# Shaping a nanobody against a DUF3575 protein

A phenylalanine on a helix marks this site on a DUF3575 domain-containing protein from Flavobacteriaceae. The starting nanobody meets it with two aromatic side chains, while its CDR3 loop pairs with a nearby target strand. All structures and effects on binding here are computed by a predictive model, not measured.

Target sequence: MIKKMILVCVITLTFNGLSAQENIVKASGIVGNAGVQFERSLSNHFSIIGQVGISSITTTVNSNNSKSNGFGFYVEGRYYFSSNKDLMEGWHIGPYYNSFMTKDDKDLKTNISSFGLGTGYQWVFDSKVTLGIVFGGGSLNIDSDIPEIEFLEIFGFLPHLGLSLGYNF

Starting nanobody: QVQLVESGGGLVQPGGSLRLSCAASGFTIDDYYLYWVRQAPGKGPEWLSHMSPGDDSAKYTDSVKGRFTISRDNAKNTLYLQMNSLKPDDTAVYYCVALLIGITLTFYWGQGTQVTVSS

Here is the predicted structure of the unmutated complex.
């Protein structure tokens, strides 16, 4: 708890002093990452997003279940098309990088990453609650000690989907 | 208990036909990306065909296009591969694969069925 409060304070302090700046802290689920997302406006149209969370991959081979658990990191830049009222509201588009790193109970790694484009819509309500959806897709890059999972890289494409609920401040 | 079980493999003459089945239990196949993959002796795995969730259209690799047909029976929760005009180069272990993409990634791989094309 204290470490998370210190991180939030440091982020808040470093971004003070930019004009027209707002922040959103979110609970967010994206492909391979369930965690906390932070979005900060950089201008009237642009924002930057970071997310950290937990990741899980379930594999079944010959009825033998295996689970790989770990962490995910996500960054996104957003352009919001709307010229009107609220920062970080409306239709958006931008590049993203999604990365998650997992290990199973035998310390065999599975690292998956995706670089792509996303689009979606974010609502910013008068209560300062936010709701967001994002969808898109990008590359599929896999570095796994598990051959059956490594093989999936030949698909070359990883869809992107996300849902978030946040608070604007 | 999640399981994928392939069946229908065997020995067949060149030019012959086989129909592979992949019976799924513990999940609904219509919700998954579904793949047929083969591995020939001494070679890496090769993707052959797939179907997307909820979509009856199919994609094929060039080496099997026109000879192989992927299909899905949601009532029987079973994926099929109809293989026609078989060649000795089609000799391999054939696997079905199911992939669910979400907040977690779920990947099911069957045990395989041997197909041998030989005189």
């Amino acid at each position: 708890m204290i470490k998370k409060m210190i991180l939030v304070c440091v982020i808040t302090l470093t971004f003070n002093g930019l004009s027209a700046q707002e922040n959103i802290v979110k609970a967010s689920g994206i492909v391979g990452n369930a965690g906390v997302q932070f979005e900060r406006s950089l201008s009237n149209h642009f924002s930057i997003i970071g997310q950290v969370g937990i990741s899980s991959i379930t594999t079944t081979v010959n009825s033998n279940n295996s689970k790989s658990n770990g962490f995910g990191f996500y960054v996104e830049g957003r352009y919001y098309f709307s010229s009107n009222k609220d920062l970080m509201e409306g239709w958006h588009i931008g590049p993203y990088y999604n990365s998650f790193m997992t290990k199973d109970d035998k310390d065999l790694k599975t690292n998956i990453s995706s670089f792509g484009l996303g689009t979606g819509y974010q609502w910013v309500f008068d209560s300062k609650v936010t709701l967001g959806i994002v969808f898109g897709g990008g590359s599929l890059n896999i570095d796994s000690d598990i051959p059956e999972i490594e093989f999936l890289e030949i698909f070359g494409f990883l869809p992107h989907l996300g849902l978030s609920l946040g608070y604007n401040f | 208990q999640v399981q994928l079980v392939e069946s229908g493999g065997g020995l067949v003459q060149p030019g012959g036909s086989l129909r592979l089945s992949c019976a799924a239990s513990g999940f609904t196949i219509d919700d998954y990306y579904l793949y047929w993959v083969r591995q020939a002796p001494g070679k890496g795995p090769e993707w052959l065909s797939h179907m997307s969730p909820g979509d009856d259209s199919a994609k094929y690799t060039d080496s099997v296009k026109g000879r192989f047909t992927i299909s899905r029976d949601n009532a029987k929760n079973t994926l099929y591969l109809q293989m026609n005009s078989l060649k000795p180069d089609d000799t391999a272990v054939y696997y079905c694969v199911a992939l669910l993409i979400g907040i977690t990634l779920t990947f099911y791989w069957g045990q395989g069925t041997q197909v041998t094309v030989s005189s």

That phenylalanine is target F155, and the strand includes target S56 to T60. Numbering is sequential along each chain rather than by an antibody scheme, and every replacement is in the binder.

## CDR3 beside the target loop

Trial 1 combines G102A and T106R. Binder G102 shares a backbone hydrogen bond with target G32, and T106 rests against target T58. The modelled interface improves, and both replacements enter the working design. A102 keeps the bond, R106 only grazes T58, and binder L99 and F107 gain contacts with target L152 and I112, respectively. Alanine may steady the loop, though neither replacement is tested alone.

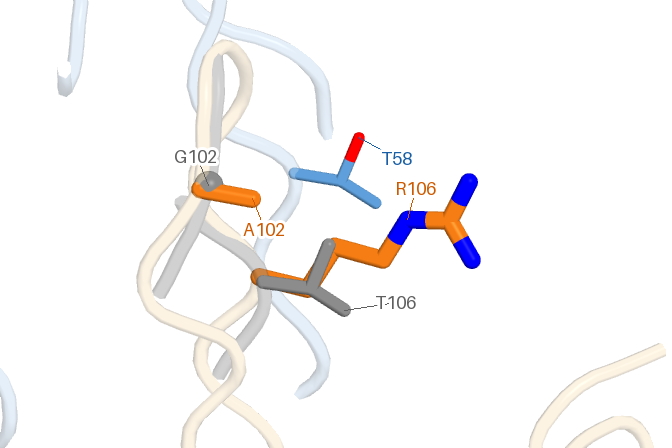
G102A and T106R with target T58, showing old side chains in gray, new ones in orange and target residues in blue. Each close-up shows one of several predicted models, with close polar atoms joined by dashes; the discussion ignores those that don't recur across predictions.

Trial 2 makes I101F, where isoleucine contacts target V31, L158 and P159. Predicted affinity increases, so F101 is kept. The ring trades V31 for target F155 while holding the other two, suggesting that a larger, aromatic side chain spans this hydrophobic patch better.

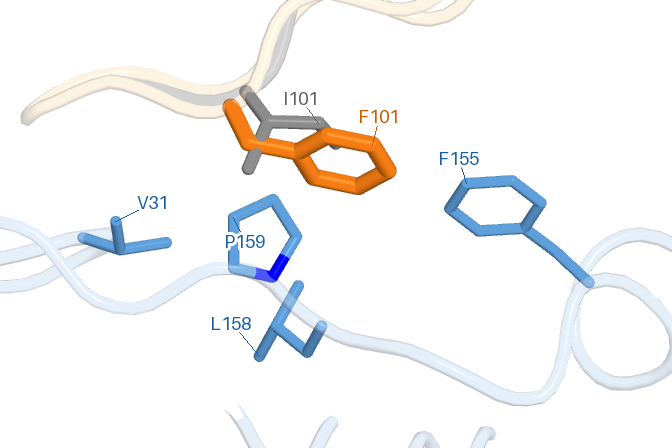
I101F with target V31, F155, L158 and P159.

Trial 3 pairs L105Y with R106T. The leucine lies against target I57 and F100, its backbone bonded to S56 and T58, while the arginine skims T58. The result is a large predicted loss, and neither is kept. Y105 adds target I112 and L158, but binder F107 loses I112 and binder W109 loses target F151 and L152. The bulkier tyrosine may unsettle neighbouring packing.

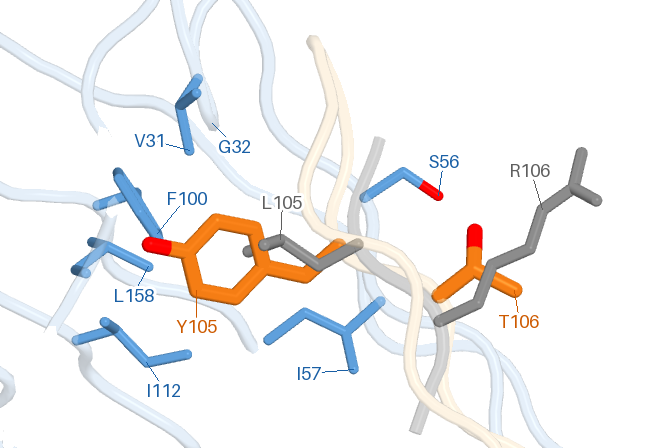
L105Y and R106T with target I57, F100, I112 and L158.

Trial 4 tries A102P at the alanine bonded to target G32. Predicted binding is much weaker, and alanine stays. Proline only brushes target V31 and G32, and the hydrogen bond disappears. Its missing amide hydrogen and constrained backbone probably prevent the pairing that glycine and alanine both allow.

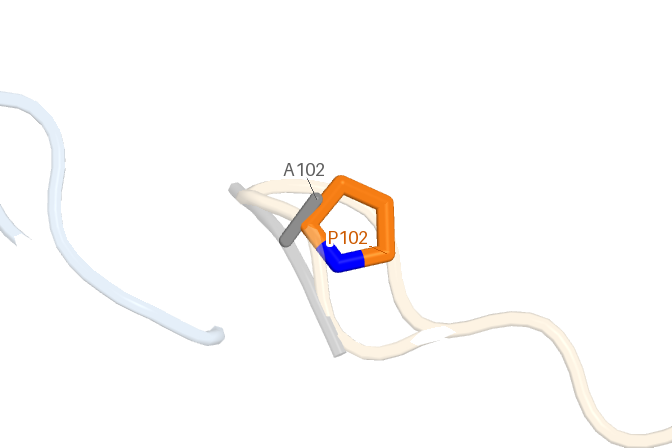
A102P in the binder's CDR3.

## Along the target strand

Trial 5 brings together L34M, T104G and F107Y. Binder L34 has no lasting target contact, and T104 grazes target S56. F107 nestles among target I57, I112, I149 and L152, with backbone bonds to T58 and T60. The modelled interface deteriorates sharply, and the set is dropped. Y107 gains hydrogen bonds to target T59 and E148 but loses I57, I112 and the T60 bond. Its hydroxyl may suit this nonpolar pocket poorly, although the other replacements could contribute.

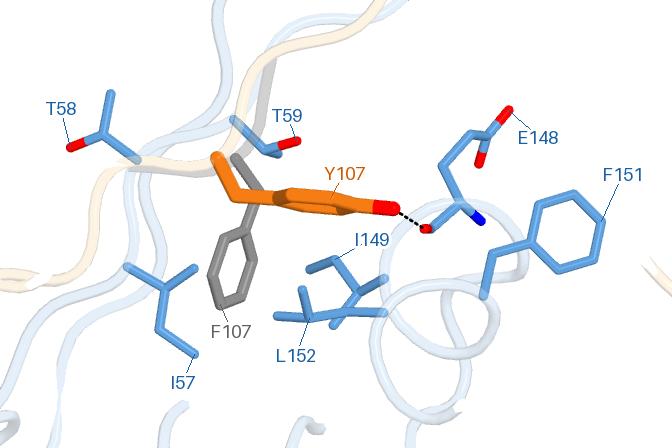
F107Y with target I57, T59, E148, I149 and L152.

Trial 6 tests L105H alone, at the leucine touching target I57 and F100. Predicted affinity decreases steeply, so leucine remains. Histidine preserves those contacts and the backbone bonds, and adds target G32, so the contacts do not explain the loss. One plausible cause is the cost of burying a polar ring among hydrophobic residues.

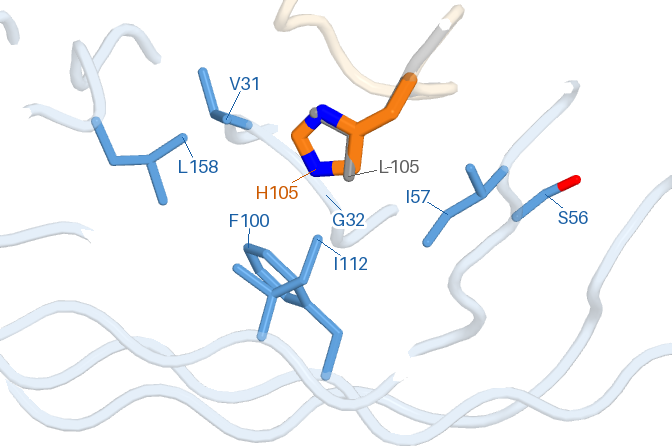
L105H with target G32, I57 and F100.

Trial 7 combines Y35R, I103F and F107Y. Binder Y35 touches target F155, I103 lies over target G29 and A34 while bonding to G32, and F107 fills its pocket between strand and helix. A large predicted loss leaves the working design unchanged. The nanobody cannot be placed reliably, so there are no new contacts to interpret.

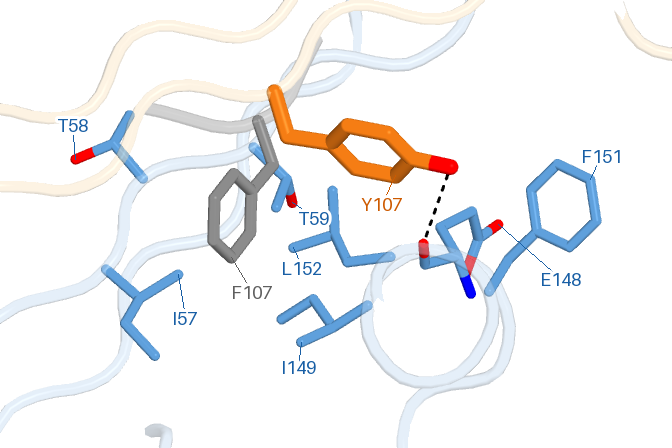
F107Y with target I57, T58, I149 and L152.

Trial 8 reverses a charge with R106E, where arginine just reaches target T58. Predicted binding is about the same, and R106 stays. Glutamate makes equally light contact, suggesting that charge matters little here.

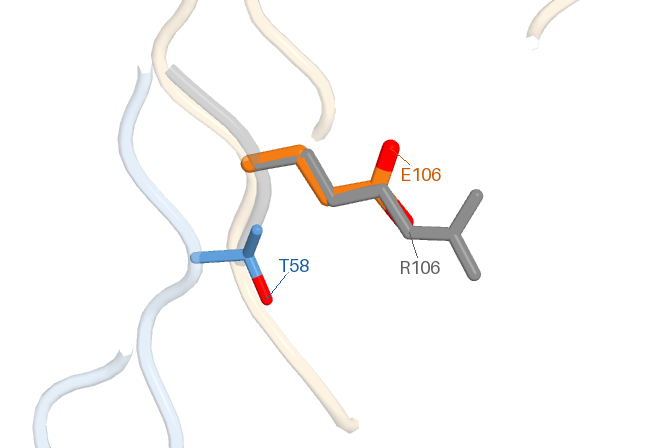
R106E with target T58.

## Around the target helix

Trial 9 makes Y35F, I103G and L105F. On the target, the tyrosine meets F155, the isoleucine G29 and A34, and the leucine I57 and F100. The modelled interaction gets weaker, and none is adopted. F35 retains F155, G103 gives up its packing and its bond to target G32, and F105 spreads onto target V31, G32, I112 and L158. Broader contact at 105 apparently cannot offset the costs of this combination.

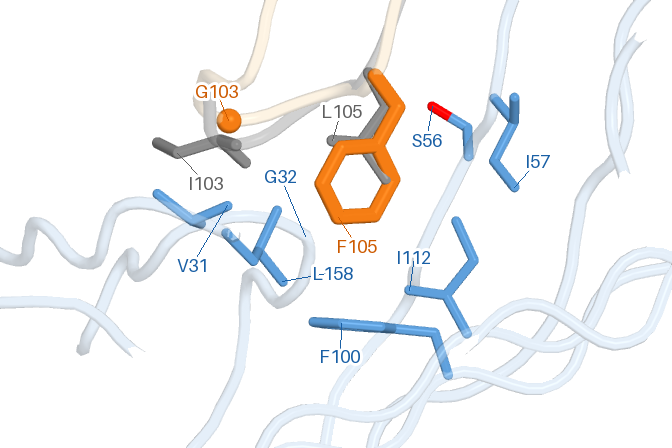
L105F and I103G with target V31, G32, I57 and F100.

Trial 10 joins Y35L, T104G and R106D. The tyrosine leans on target F155, while the other two residues skim target S56 and T58. This brings a predicted gain, and all three enter the working design. The new residues make only faint contact, but binder H50 and L99 now meet F155. A smaller residue at 35 may let them close around that ring, though the credit cannot be assigned to one replacement.

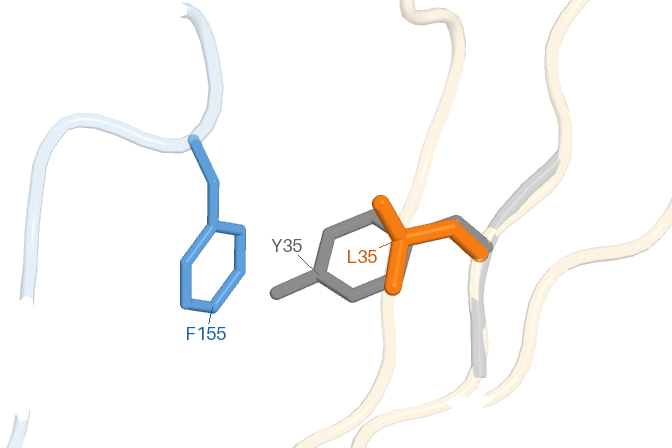
Y35L with target F155.

Trial 11 pairs Y33G with L105K. In the working design, Y33 covers target F155 and P159, and L105 still contacts target I57 and F100. Predicted binding is far weaker, and both are discarded. No dependable arrangement of the complex emerges. Removing an aromatic contact and placing a charge in a hydrophobic patch could each be costly.

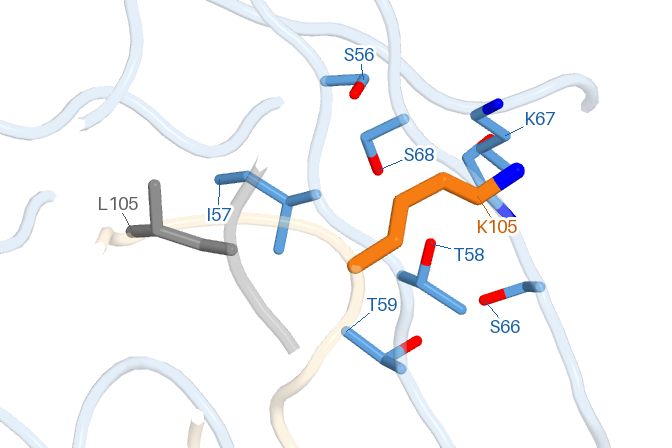
L105K, laid onto the earlier design's pose, with target S56, I57, T58 and T59.

Trial 12 introduces L35I, I103V and F107N. Beforehand, L35 grazes target F155, I103 covers target G29 and A34, and F107 contacts target I57, I112, I149 and L152. The modelled interface deteriorates greatly, so the working design stands. I35 reaches F155, but V103 loses the bond to target G32. N107 hydrogen-bonds to target T59 while giving up I57, I112 and I149. New polar bonds seem a poor exchange for this packing, though that effect is not isolated.

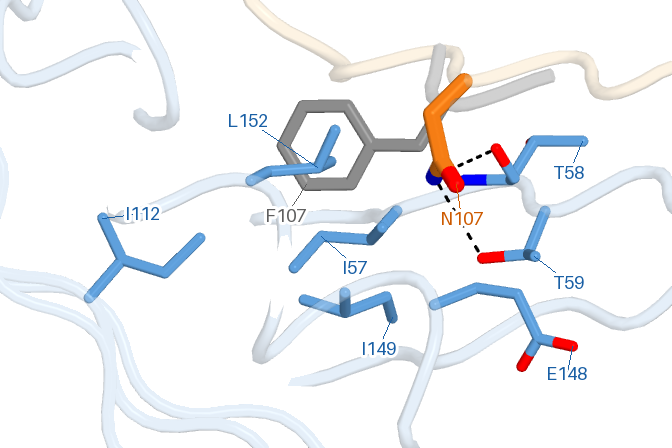
F107N with target I57, T59, I112, I149 and L152.

## The hydrophobic face of CDR3

Trial 13 combines H50W, L99F and I103R. Binder H50 touches target F155, L99 touches target L152 and F155, and I103 sits over target G29 and A34. Predicted affinity decreases sharply, and the set is rejected. F99 holds its partners, but W50 has no stable contact and R103 keeps only its backbone bond. Binder F101 also leaves F155 for target I112, L140 and L152. Disrupted packing around F155, at 103 or both is a likely cause.

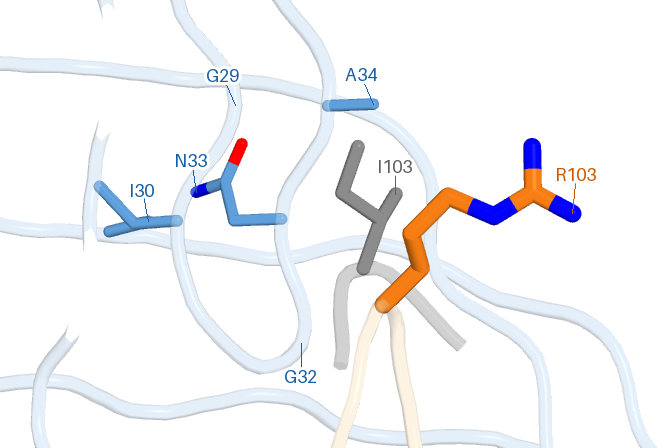
I103R with target G29, G32 and A34.

Trial 14 makes F101I and L105W. The phenylalanine contacts target F155, L158 and P159, and the leucine target I57 and F100. The modelled interaction gets much weaker, and neither is retained. W105 adds target V31, I112 and L158, yet binder positions 33, 50 and 101 all lose F155. Losing the ring at 101 probably hurts, and tryptophan's bulk may add to the damage.

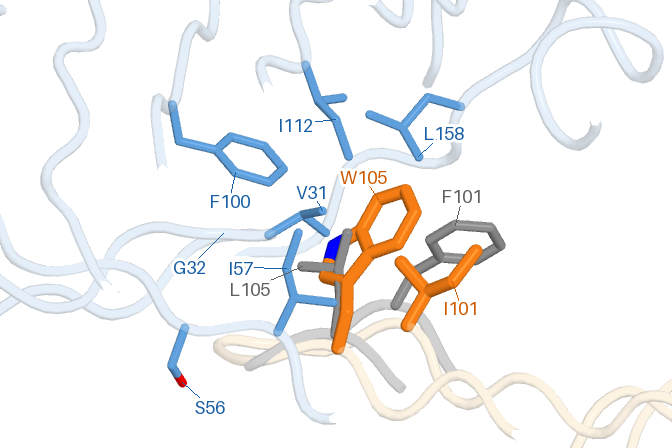
L105W and F101I with target V31, I57, F100, I112 and L158.

Trial 15 tests F101V alone, replacing the ring that spans target F155, L158 and P159. The predicted loss is large, and F101 stays. Like isoleucine, valine touches target V31 instead of F155, supporting the inference that this position needs phenylalanine's reach.

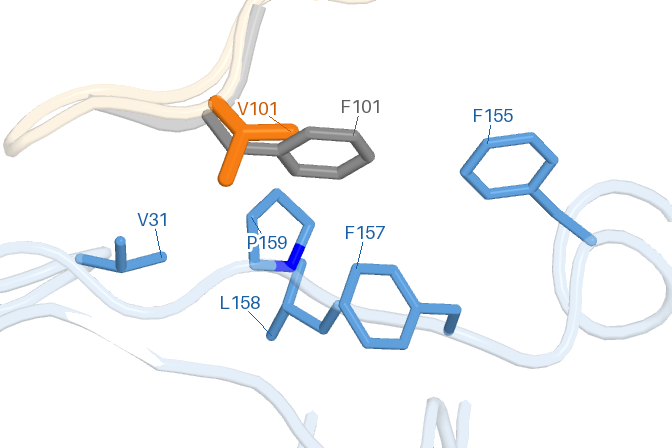
F101V with target V31, F155, L158 and P159.

## The whole interface

The best design comes from trial 10 and carries Y35L, I101F, G102A, T104G and T106D relative to the start. Its predicted binding is much stronger than the starting nanobody's, and its interface is modelled with confidence.

Final nanobody: QVQLVESGGGLVQPGGSLRLSCAASGFTIDDYYLLWVRQAPGKGPEWLSHMSPGDDSAKYTDSVKGRFTISRDNAKNTLYLQMNSLKPDDTAVYYCVALLFAIGLDFYWGQGTQVTVSS

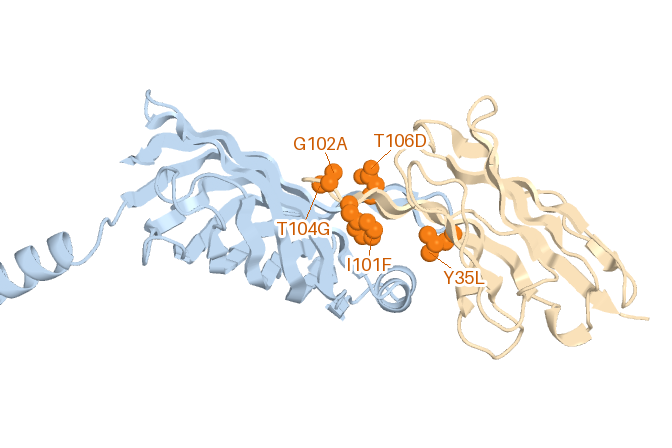
The final complex, with the target pale blue, the binder pale orange and side chains that differ from the start as orange spheres.

The predictions favor a binder whose backbone pairs with target G32, S56, T58 and T60, supported by well-fitted hydrophobic side chains. On the binder, that means phenylalanine at 101, leucine at 105 and a small residue able to hydrogen-bond through its backbone at 102. Isoleucine at 103 and phenylalanine at 107 also appear preferred, although that evidence comes from combined replacements. Binder Y33, H50 and L99 join F101 around target F155, while framework V37, P45 and W109 cover target F151. Position 106 accepts either charge, and the best design has leucine at 35 and glycine at 104.

The predictions disfavor proline at 102, shorter branched residues at 101 and histidine at 105. Combinations that put charge or extra bulk at 105, add polarity at 107 or strip packing from target F155 also fare poorly, even when they create new contacts.